Which side chains suit this surface? Heavy and light chain mutations on an Lrp/AsnC family regulator

Look first at the surface the binder covers. The target is an Lrp/AsnC family transcriptional regulator from Mangrovicoccus, one of a family of proteins that bind DNA and control genes. The covered surface is built mostly from helices, with a loop at its edge. It mixes three kinds of chemistry: basic residues (R83, R86), acidic residues (E93, D119, D127), and small or greasy ones (V87, A90, P92, A116, A124, A128), with the polar Q123 among them. No laboratory measurement stands behind anything below; the structures and the binding outcomes are all computed.

Target sequence: MEFDLIDRKIVARLMADATIPVGRLAAEVGLSQTPCWKRVQKLKARGVIRAHVAVVDPEAMGFALTVFATVEAPDASAAWQERFARVVAAVPEVMDAYRLAGPTHYLLRLVVRDIAGFDLAAQAIRDALPVRAIIAQFATERVKQASVLPIDTSRH

The binder is an antibody Fv, with a heavy and a light chain. Its residues are numbered sequentially along each chain, not by an antibody scheme.

Starting design: VH: QVQLVQSGAEVKKPGSSVKVSCKASGGTLSRTIIGWVRQAPGQGLEWVGSVDTEDGTTNYARKFQGRVTITADKSSNIAYMELTSLRFEDTAVYYCARMNRFGRLFDLPNIRLTPAVWGQGTTVTVSS VL: QSALTQPPSASGSPGQSVTISCTGTYNDDGGYNVGSWYQQHAGKVPKLMIFEVIIRYSGVPDRFSGSKSGNTASLTVSGLQAEDEADYYCSSSDSETNQIVFGGGTKLTVL

The two are predicted to dock like this:
Amino acid sequence: MEFDLIDRKIVARLMADATIPVGRLAAEVGLSQTPCWKRVQKLKARGVIRAHVAVVDPEAMGFALTVFATVEAPDASAAWQERFARVVAAVPEVMDAYRLAGPTHYLLRLVVRDIAGFDLAAQAIRDALPVRAIIAQFATERVKQASVLPIDTSRH
Amino acid sequence: QVQLVQSGAEVKKPGSSVKVSCKASGGTLSRTIIGWVRQAPGQGLEWVGSVDTEDGTTNYARKFQGRVTITADKSSNIAYMELTSLRFEDTAVYYCARMNRFGRLFDLPNIRLTPAVWGQGTTVTVSS
Amino acid sequence: QSALTQPPSASGSPGQSVTISCTGTYNDDGGYNVGSWYQQHAGKVPKLMIFEVIIRYSGVPDRFSGSKSGNTASLTVSGLQAEDEADYYCSSSDSETNQIVFGGGTKLTVL
């Protein structure tokens, strides 16, 4: 995917602050308002900018526990994989789900209130979907969290 | 796999009370939510209420408020439903169920309790 | 306060498809009608078949599927088999009160 310098600057700025007025964004990237607005609309239409959402501190909302759980599938079947995707999408405590390299391992990041909340979420997965194992690691400290990609905004 | 095993059938007189038990086998009732659903003969399913086994928080259907008490004893791994002031229309099979919580993260989430794993049922007959 | 309306009966021949509807006014503040489906054979315990409108529960054959259009949820049983003869209940959960409402049930007969 090819993006010119102005598009890269727009994306970088919006990742940092999506509430920036279009006039200020335009000035920062060296455009007038209408061309800047059109570029933003094109980036949205292409799916490069997927959403505008608030980033919330989980602890402030009582979600004090992050859990990384490895899920082992019973087999490598496509049918199981499709069901896994649907089930985890329905478990609200699951923030991320990844298929890991190899045939049968998946990684979940869960954000829950406490261990009881994790047990409920894990049990919901085990009840709805055959799994060989769910192995949990409980995070004790969030050392870093970032949502801004290191996009190169320099001239080439 | 957790299975829920309920106490045996009961025959009771009007005005008396019944206490139905629900024991987890192959797992624990700790850190879960246990719901109760009843079914009168030839009728559909009817929600009674639930208990959170961790903190004892209950939710009762309005129809049963004041007559039902749902509890859990984590040390014995048993949940209970007690129904008082029994009437003939309380004749039913009473099921316990382990509840799951489901919802969607990005669809303005509404998290909902779903009766997922059911006990075998306990028949309560109210007759004179 | 919501009521879920199901047809009292449905029927089909082996190998055919049958769709059972569940229509209701619901109490959710967000306007969502989230449905689950239960199967109950005569004299047996209910079994969760579908949750969150479309998701098959563990052990449920893929010939069972769920869908929703407006305030109507549907359970479709394709490739009907004799063992599919049972009562089917839809349900909804109120996310604010955690109250659960069941439909009146549909008796599915396999002809």

In the starting model, the heavy chain lies over A90, A116, Q123 and A124, with arginines facing the acids. The light chain covers R83, R86 and A128. This design is the first reference. A mutant predicted to bind better replaces it; otherwise the reference stays.

Trial 1. How is the predicted thermodynamic favourability of binding affected by heavy D52->Y, in CDR-H2?
Prediction: It goes up, and the mutant becomes the reference. D52 has no steady contact with the target, whereas Y52 packs against target L120. Heavy I33 now packs there too, and light E52 gains contact with A90. A likely reason is that a large aromatic ring suits a greasy leucine better than a charged aspartate does.

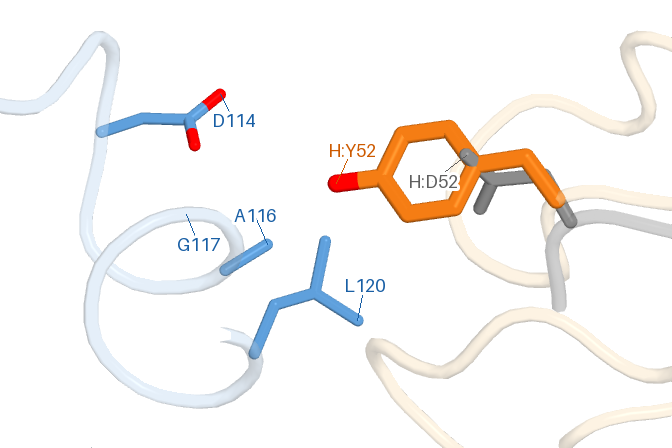
Heavy D52->Y near target residues D114, A116, G117 and L120, with the old side chain in gray, the new one in orange and the target in blue. In every panel, a dashed line is a polar contact in that particular model; the description keeps to bonds found in a majority of the models.

Trial 2. Is binding predicted to be better after light I54->D, in CDR-L2, or not?
Prediction: Better, yes, and D54 is carried forward. I54 packs on target R86; D54 makes only slight contact with it. Nearby, the backbone of light R56 gains a hydrogen bond to R83. An acid may simply be more at home than a greasy side chain beside a basic arginine, although no salt bridge is modelled here.

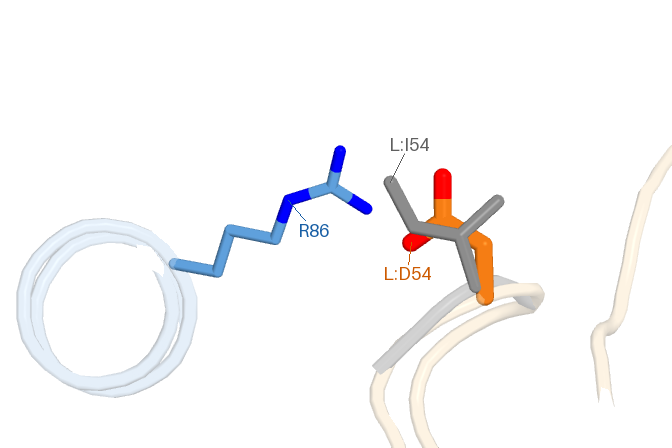
Light I54->D beside target R86.

Trial 3. Is heavy G103->F, in CDR-H3, a neutral change as far as predicted binding goes?
Prediction: No, it's detrimental, and by a large margin, so the reference stays. G103 pairs with target A90, backbone to backbone. With F103 the model no longer settles on a reliable placement, so its new contacts cannot be read. Glycine has no side chain, and the bulk of phenylalanine is probably hard to fit so close to the target.

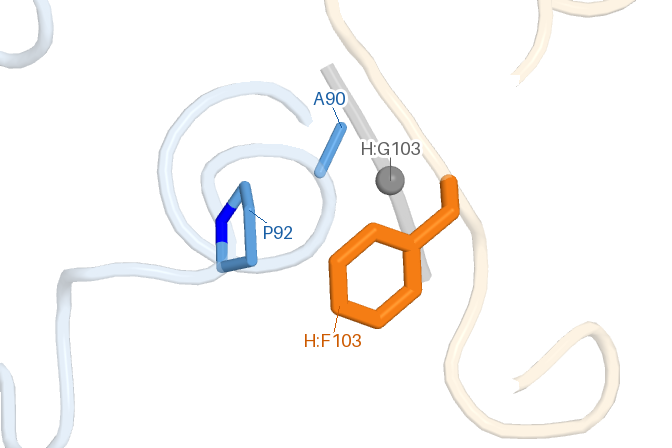
Heavy G103->F near target residues A90 and P92.

Trial 4. How does heavy I33->T, in CDR-H1, look for predicted binding?
Prediction: Poor; binding deteriorates badly, and I33 is kept. In the reference, I33 packs on target L120. The threonine variant gives no trustworthy pose, so what replaces that contact is unknown. Threonine is smaller and more polar, which plausibly makes it a weaker partner for leucine.

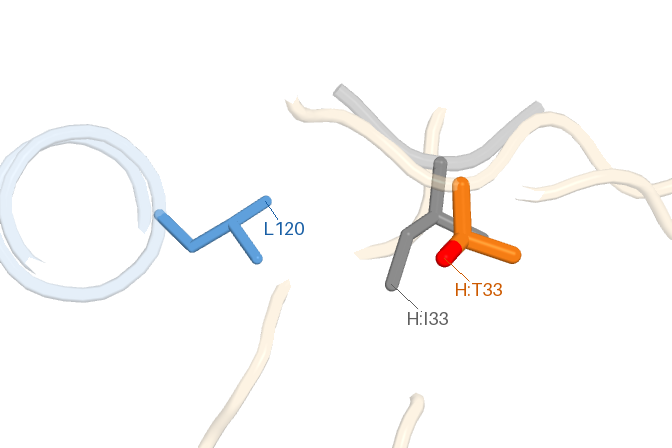
Heavy I33->T near target L120, with the variant laid onto the earlier design's pose.

Trial 5. A colleague thinks that heavy I33->D + light R56->E, in CDR-H1 and CDR-L2, gives a poorer binder than the reference. Do the predictions agree?
Prediction: Yes, your colleague is right; binding is far worse, and the reference stands. E56 does form a salt bridge with target R86, where R56 had offered a backbone hydrogen bond to R83. But D33 loses the packing on L120, and so does heavy Y52. Heavy R31 shifts its salt bridge from D119 to D114. The two mutations are not separated, but a charged aspartate in place of I33 is a reasonable suspect, since it suits a leucine poorly.

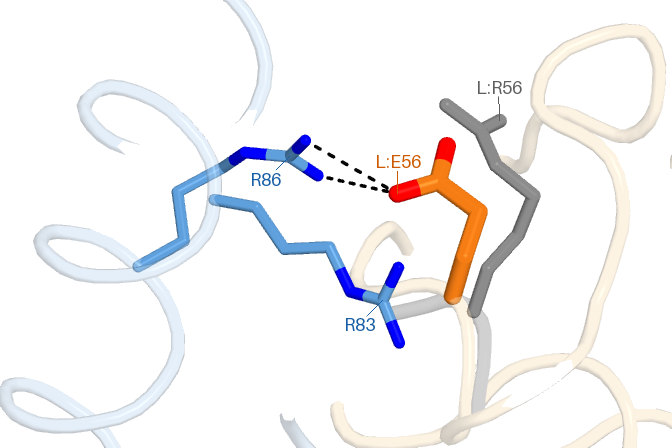
Light R56->E near target residues R83 and R86.

Trial 6. Good or bad for predicted binding: heavy F102->A + light F51->A, the first in CDR-H3 and the second in the light chain framework?
Prediction: Bad, and strongly so; neither mutation is kept. F102 packs on target A90 and A124, and F51 packs on A128. With both cut back to alanine, the model finds no dependable pose. Losing two aromatic rings probably strips away much greasy contact, though the trial cannot say which loss matters more.

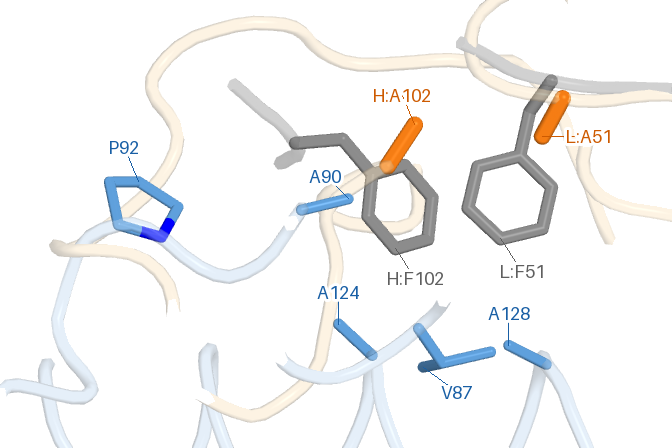
Heavy F102->A and light F51->A near target residues V87, A90, P92, A124 and A128, with the variant laid onto the earlier design's pose.

Trial 7. How is the predicted favourability of binding affected by heavy E54->H + F106->R, in CDR-H2 and CDR-H3?
Prediction: It goes up, and both mutations enter the reference. Residue 54 packs on target A116 before and after; residue 106 has no steady contact either way. Elsewhere, heavy L105 gains packing on P92 and heavy V117 on D127, while light I55 loses V87 and light R56 loses its hydrogen bond to R83. These mixed changes do not explain the gain, and the credit cannot be divided.

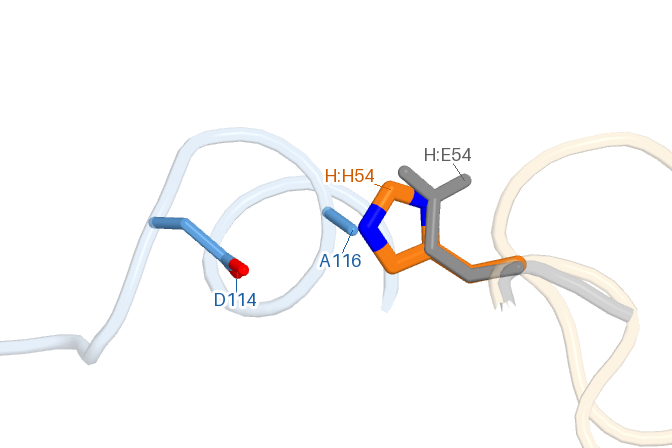
Heavy E54->H near target residues D114 and A116.

Trial 8. Is binding predicted to be better after heavy T32->S + R101->F + light R56->H, in CDR-H1, CDR-H3 and CDR-L2, or not?
Prediction: Not. It's far worse, and the reference is unchanged. In the reference, T32 hydrogen-bonds to target Q123, R101 forms a salt bridge with E93, and R56 sits close to the like-charged R83. The triple mutant has no reliable pose to compare. Phenylalanine cannot pair with E93 by charge, which may be part of the trouble, but no mutation is tested alone here.

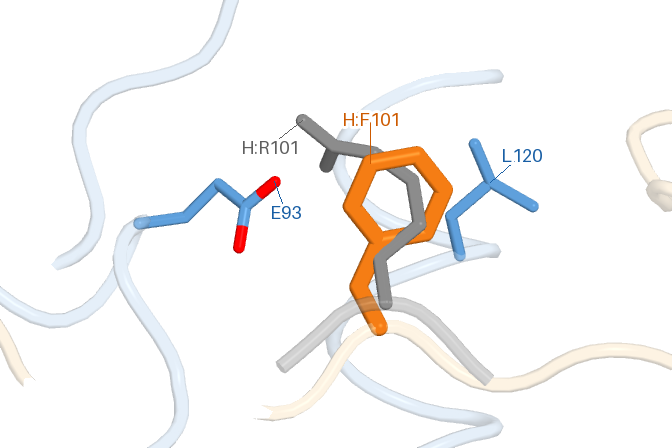
Heavy R101->F near target residues E93 and L120, with the variant laid onto the earlier design's pose.

Trial 9. Is light Y57->I, in CDR-L2, a neutral change for predicted binding?
Prediction: No, it's detrimental, and Y57 remains. The tyrosine side chain hydrogen-bonds to the backbone of target D127 and packs on D127 and A128. I57 keeps only the packing on A128. Light S58 also loses its packing on A128, and heavy V117 its packing on D127. Isoleucine's side chain cannot hydrogen-bond, which probably accounts for part of the loss.

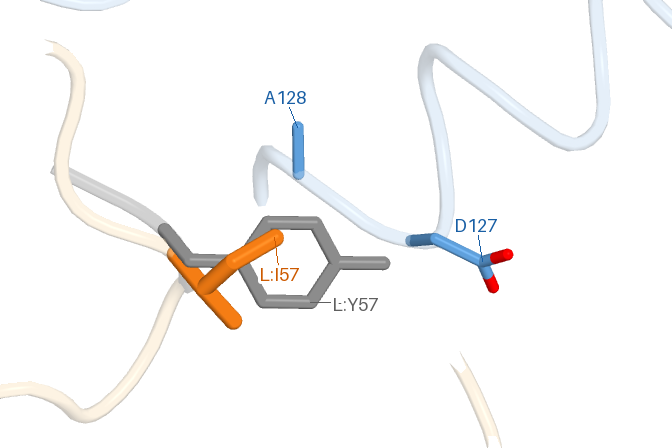
Light Y57->I near target residues D127 and A128.

Trial 10. How does heavy R98->Y, in CDR-H3, look for predicted binding?
Prediction: Poor; binding deteriorates, and R98 stays. The arginine packs on target Q123 and forms a salt bridge with D127. Y98 has no steady contact, and heavy V117 comes away from D127 as well. The likely reason is charge: tyrosine is neutral and cannot replace arginine opposite an acid.

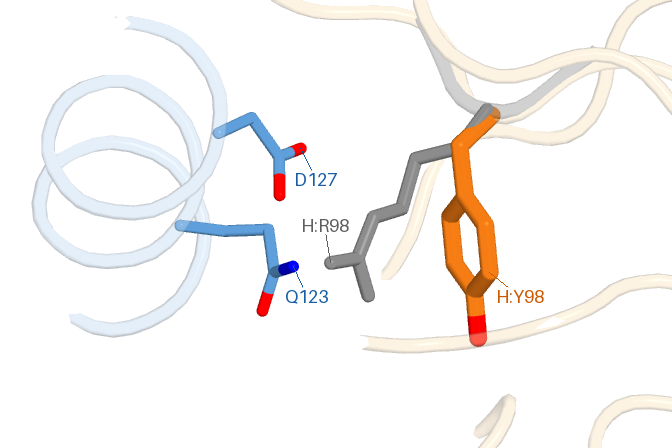
Heavy R98->Y near target residues Q123 and D127.

Trial 11. Your colleague now expects heavy T32->L + F102->Y, in CDR-H1 and CDR-H3, to bind more poorly than the reference. Do the predictions bear this out?
Prediction: No, binding is comparable, and the reference is retained. T32 gives up its hydrogen bond to target Q123, and L32 only grazes L120. Y102 keeps the packing of F102 on A90, V91 and A124, adds A128, and hydrogen-bonds to the backbone of A124. Light Y57 loses its hydrogen bond to D127, and heavy V117 its packing there. Gains and losses may roughly cancel, as tyrosine keeps the aromatic ring.

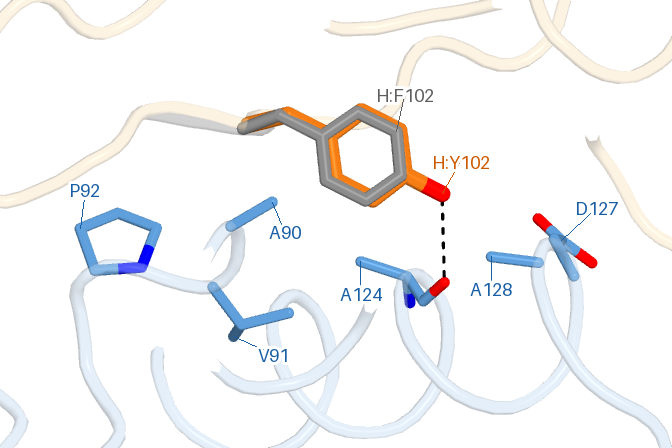
Heavy F102->Y near target residues A90, V91, P92, A124, D127 and A128.

Trial 12. Good or bad for predicted binding: heavy L29->S + R31->A + light R56->Q, in CDR-H1 and CDR-L2?
Prediction: Good, and all three mutations join the reference. This comes despite a real loss: R31 had a salt bridge with target D119 and a backbone hydrogen bond to Q123, and A31 keeps only packing on A116. S29 merely brushes D119, and heavy L105 leaves P92. On the light chain, Q56 packs on R83 and hydrogen-bonds to R86, while light D62 gains a salt bridge with R83. Removing a positive charge beside R83 may help, but the three mutations share the credit.

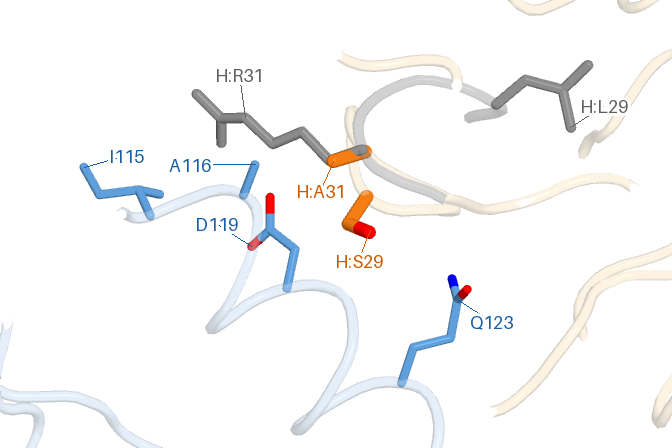
Heavy R31->A and L29->S near target residues I115, A116, D119 and Q123.

Trial 13. How is the predicted favourability of binding affected by heavy T32->I + L105->D + light Q56->R, in CDR-H1, CDR-H3 and CDR-L2?
Prediction: It goes down, and the reference holds. I32 loses the hydrogen bond to target Q123 and just touches L120. Residue 105 is only lightly in contact with A89 before and after. R56 swaps its side chain contacts with R83 and R86 for a backbone hydrogen bond to R83, and light D62 loses its salt bridge with R83. Light V60 and heavy V117 each lose a contact too. Returning a positive charge next to two arginines is a plausible cause, though not an isolated one.

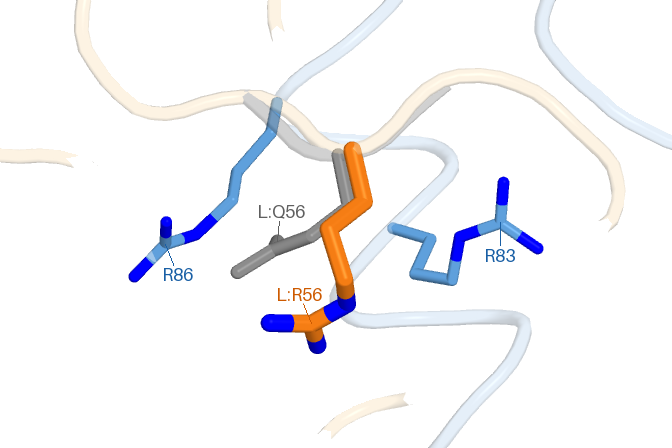
Light Q56->R near target residues R83 and R86.

Trial 14. Is binding predicted to be better after heavy F102->N + light S58->P, in CDR-H3 and CDR-L2, or not?
Prediction: Not. It's far worse, and neither mutation is kept. N102 hydrogen-bonds to the backbone of target A90 but gives up the packing of F102 on A90, V91 and A124. P58 packs on R83, D127 and A128 but loses the backbone pairing of S58 with A128. Light Q56 also lets go of R83 and R86. New hydrogen bonds to Q123 from heavy M99 and N100 do not make up for this. A small polar side chain is probably a poor stand-in for an aromatic ring on a greasy patch, though the proline may share the blame.

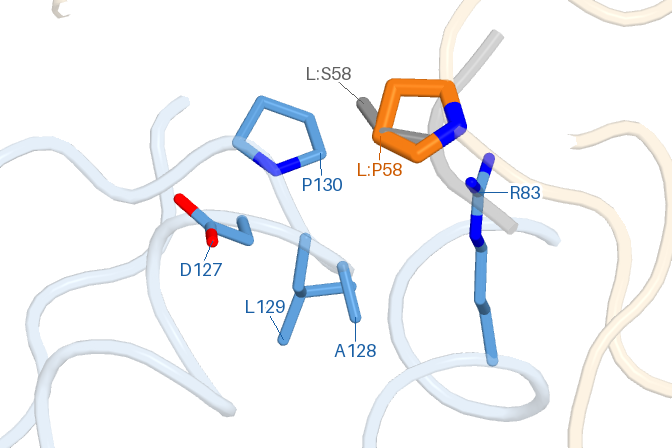
Light S58->P near target residues R83, D127, A128, L129 and P130.

Trial 15. Is heavy Y52->H + N100->R + L105->N, in CDR-H2 and CDR-H3, a neutral change for predicted binding?
Prediction: No, it's detrimental, by a large margin, and the reference stays. On paper there are gains: R100 forms a salt bridge with target D127 and a hydrogen bond to Q123, and N105 packs on P92 and hydrogen-bonds to its backbone. Yet H52 loses the packing of Y52 on L120, heavy R98 loses Q123, and heavy V117 loses D127. The lost tyrosine packing may weigh most, since histidine is smaller and more polar, but the mutations are not separated.

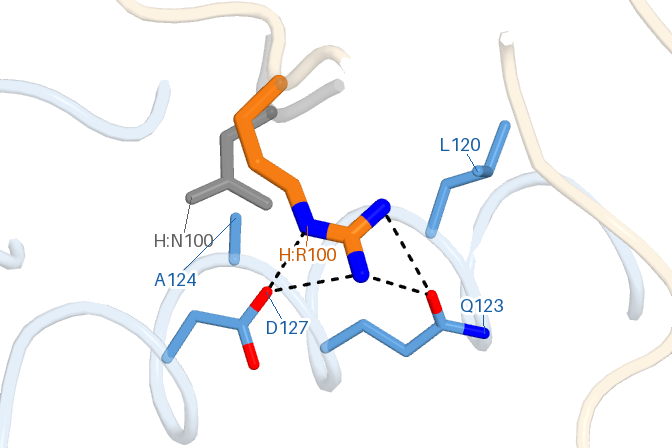
Heavy N100->R near target residues L120, Q123, A124 and D127.

Trial 16. How does heavy S29->Q + N100->D + light S58->R, in CDR-H1, CDR-H3 and CDR-L2, look for predicted binding?
Prediction: Unremarkable, with binding about the same, so the reference is not replaced. Q29 has no steady contact. D100 trades the hydrogen bond of N100 to target D127 for an uneasy closeness of like charges. R58 keeps the backbone pairing with A128, hydrogen-bonds to the backbone of R126, and packs on D127, A128, L129 and P130. Heavy L105 regains P92. The new arginine contacts may offset the acid facing an acid.

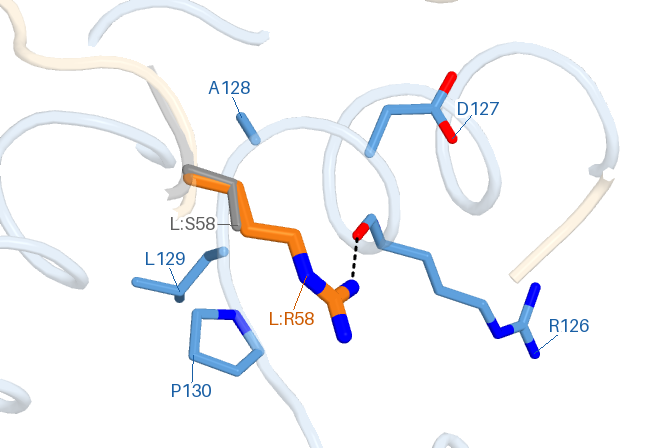
Light S58->R near target residues R126, D127, A128, L129 and P130.

The best design overall is therefore the reference set in trial 12. It carries heavy L29->S, R31->A, D52->Y, E54->H and F106->R, with light I54->D and R56->Q. Its binding is predicted to be far better than that of the starting design.

Final design: VH: QVQLVQSGAEVKKPGSSVKVSCKASGGTSSATIIGWVRQAPGQGLEWVGSVYTHDGTTNYARKFQGRVTITADKSSNIAYMELTSLRFEDTAVYYCARMNRFGRLRDLPNIRLTPAVWGQGTTVTVSS VL: QSALTQPPSASGSPGQSVTISCTGTYNDDGGYNVGSWYQQHAGKVPKLMIFEVDIQYSGVPDRFSGSKSGNTASLTVSGLQAEDEADYYCSSSDSETNQIVFGGGTKLTVL

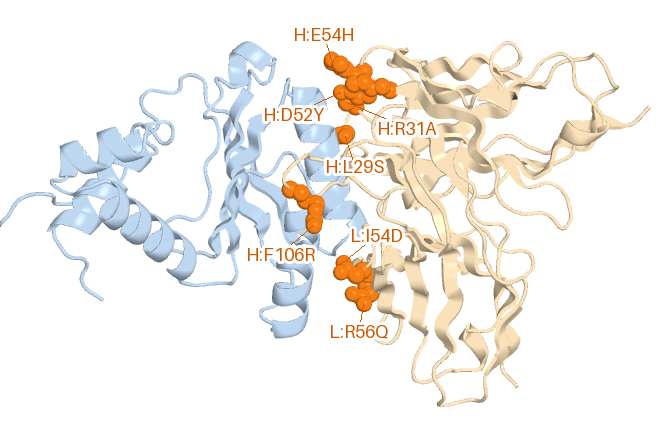
The whole final complex, with the target in pale blue, the binder in pale orange and the side chains that differ from the start as orange spheres.

What, then, does this target want from a binder? Around L120, the predictions favor greasy and aromatic side chains: I33 and Y52 on the heavy chain. Threonine at 33 fails by itself, and aspartate at 33 and histidine at 52 appear only in losing groups. Over A90, V91 and A124, heavy position 102 seems to need an aromatic ring; tyrosine is tolerated alongside T32->L, while alanine and asparagine fall in losing groups. Beside it, heavy G103 should stay small.

Opposite the acids, arginine is favored. Heavy R98 facing D127 has support from a mutation tested alone; heavy R101 facing E93 has only a grouped trial behind it. Not every salt bridge is essential, since R31 disappears within a group that improves binding. Light Y57 is worth keeping for its hydrogen bond and packing at D127 and A128.

Near R83 and R86, the predictions favor an acid at light 54 and, less certainly, a neutral polar glutamine at light 56 rather than another arginine. Heavy N100 and light S58 may tolerate some change, but only grouped trials speak to them. Above all, avoid bulk at heavy 103, polar or charged replacements at heavy 33, and the loss of the ring at heavy 102. Treat a newly modelled hydrogen bond or salt bridge with caution, too: several designs gain one and are still predicted to bind far worse.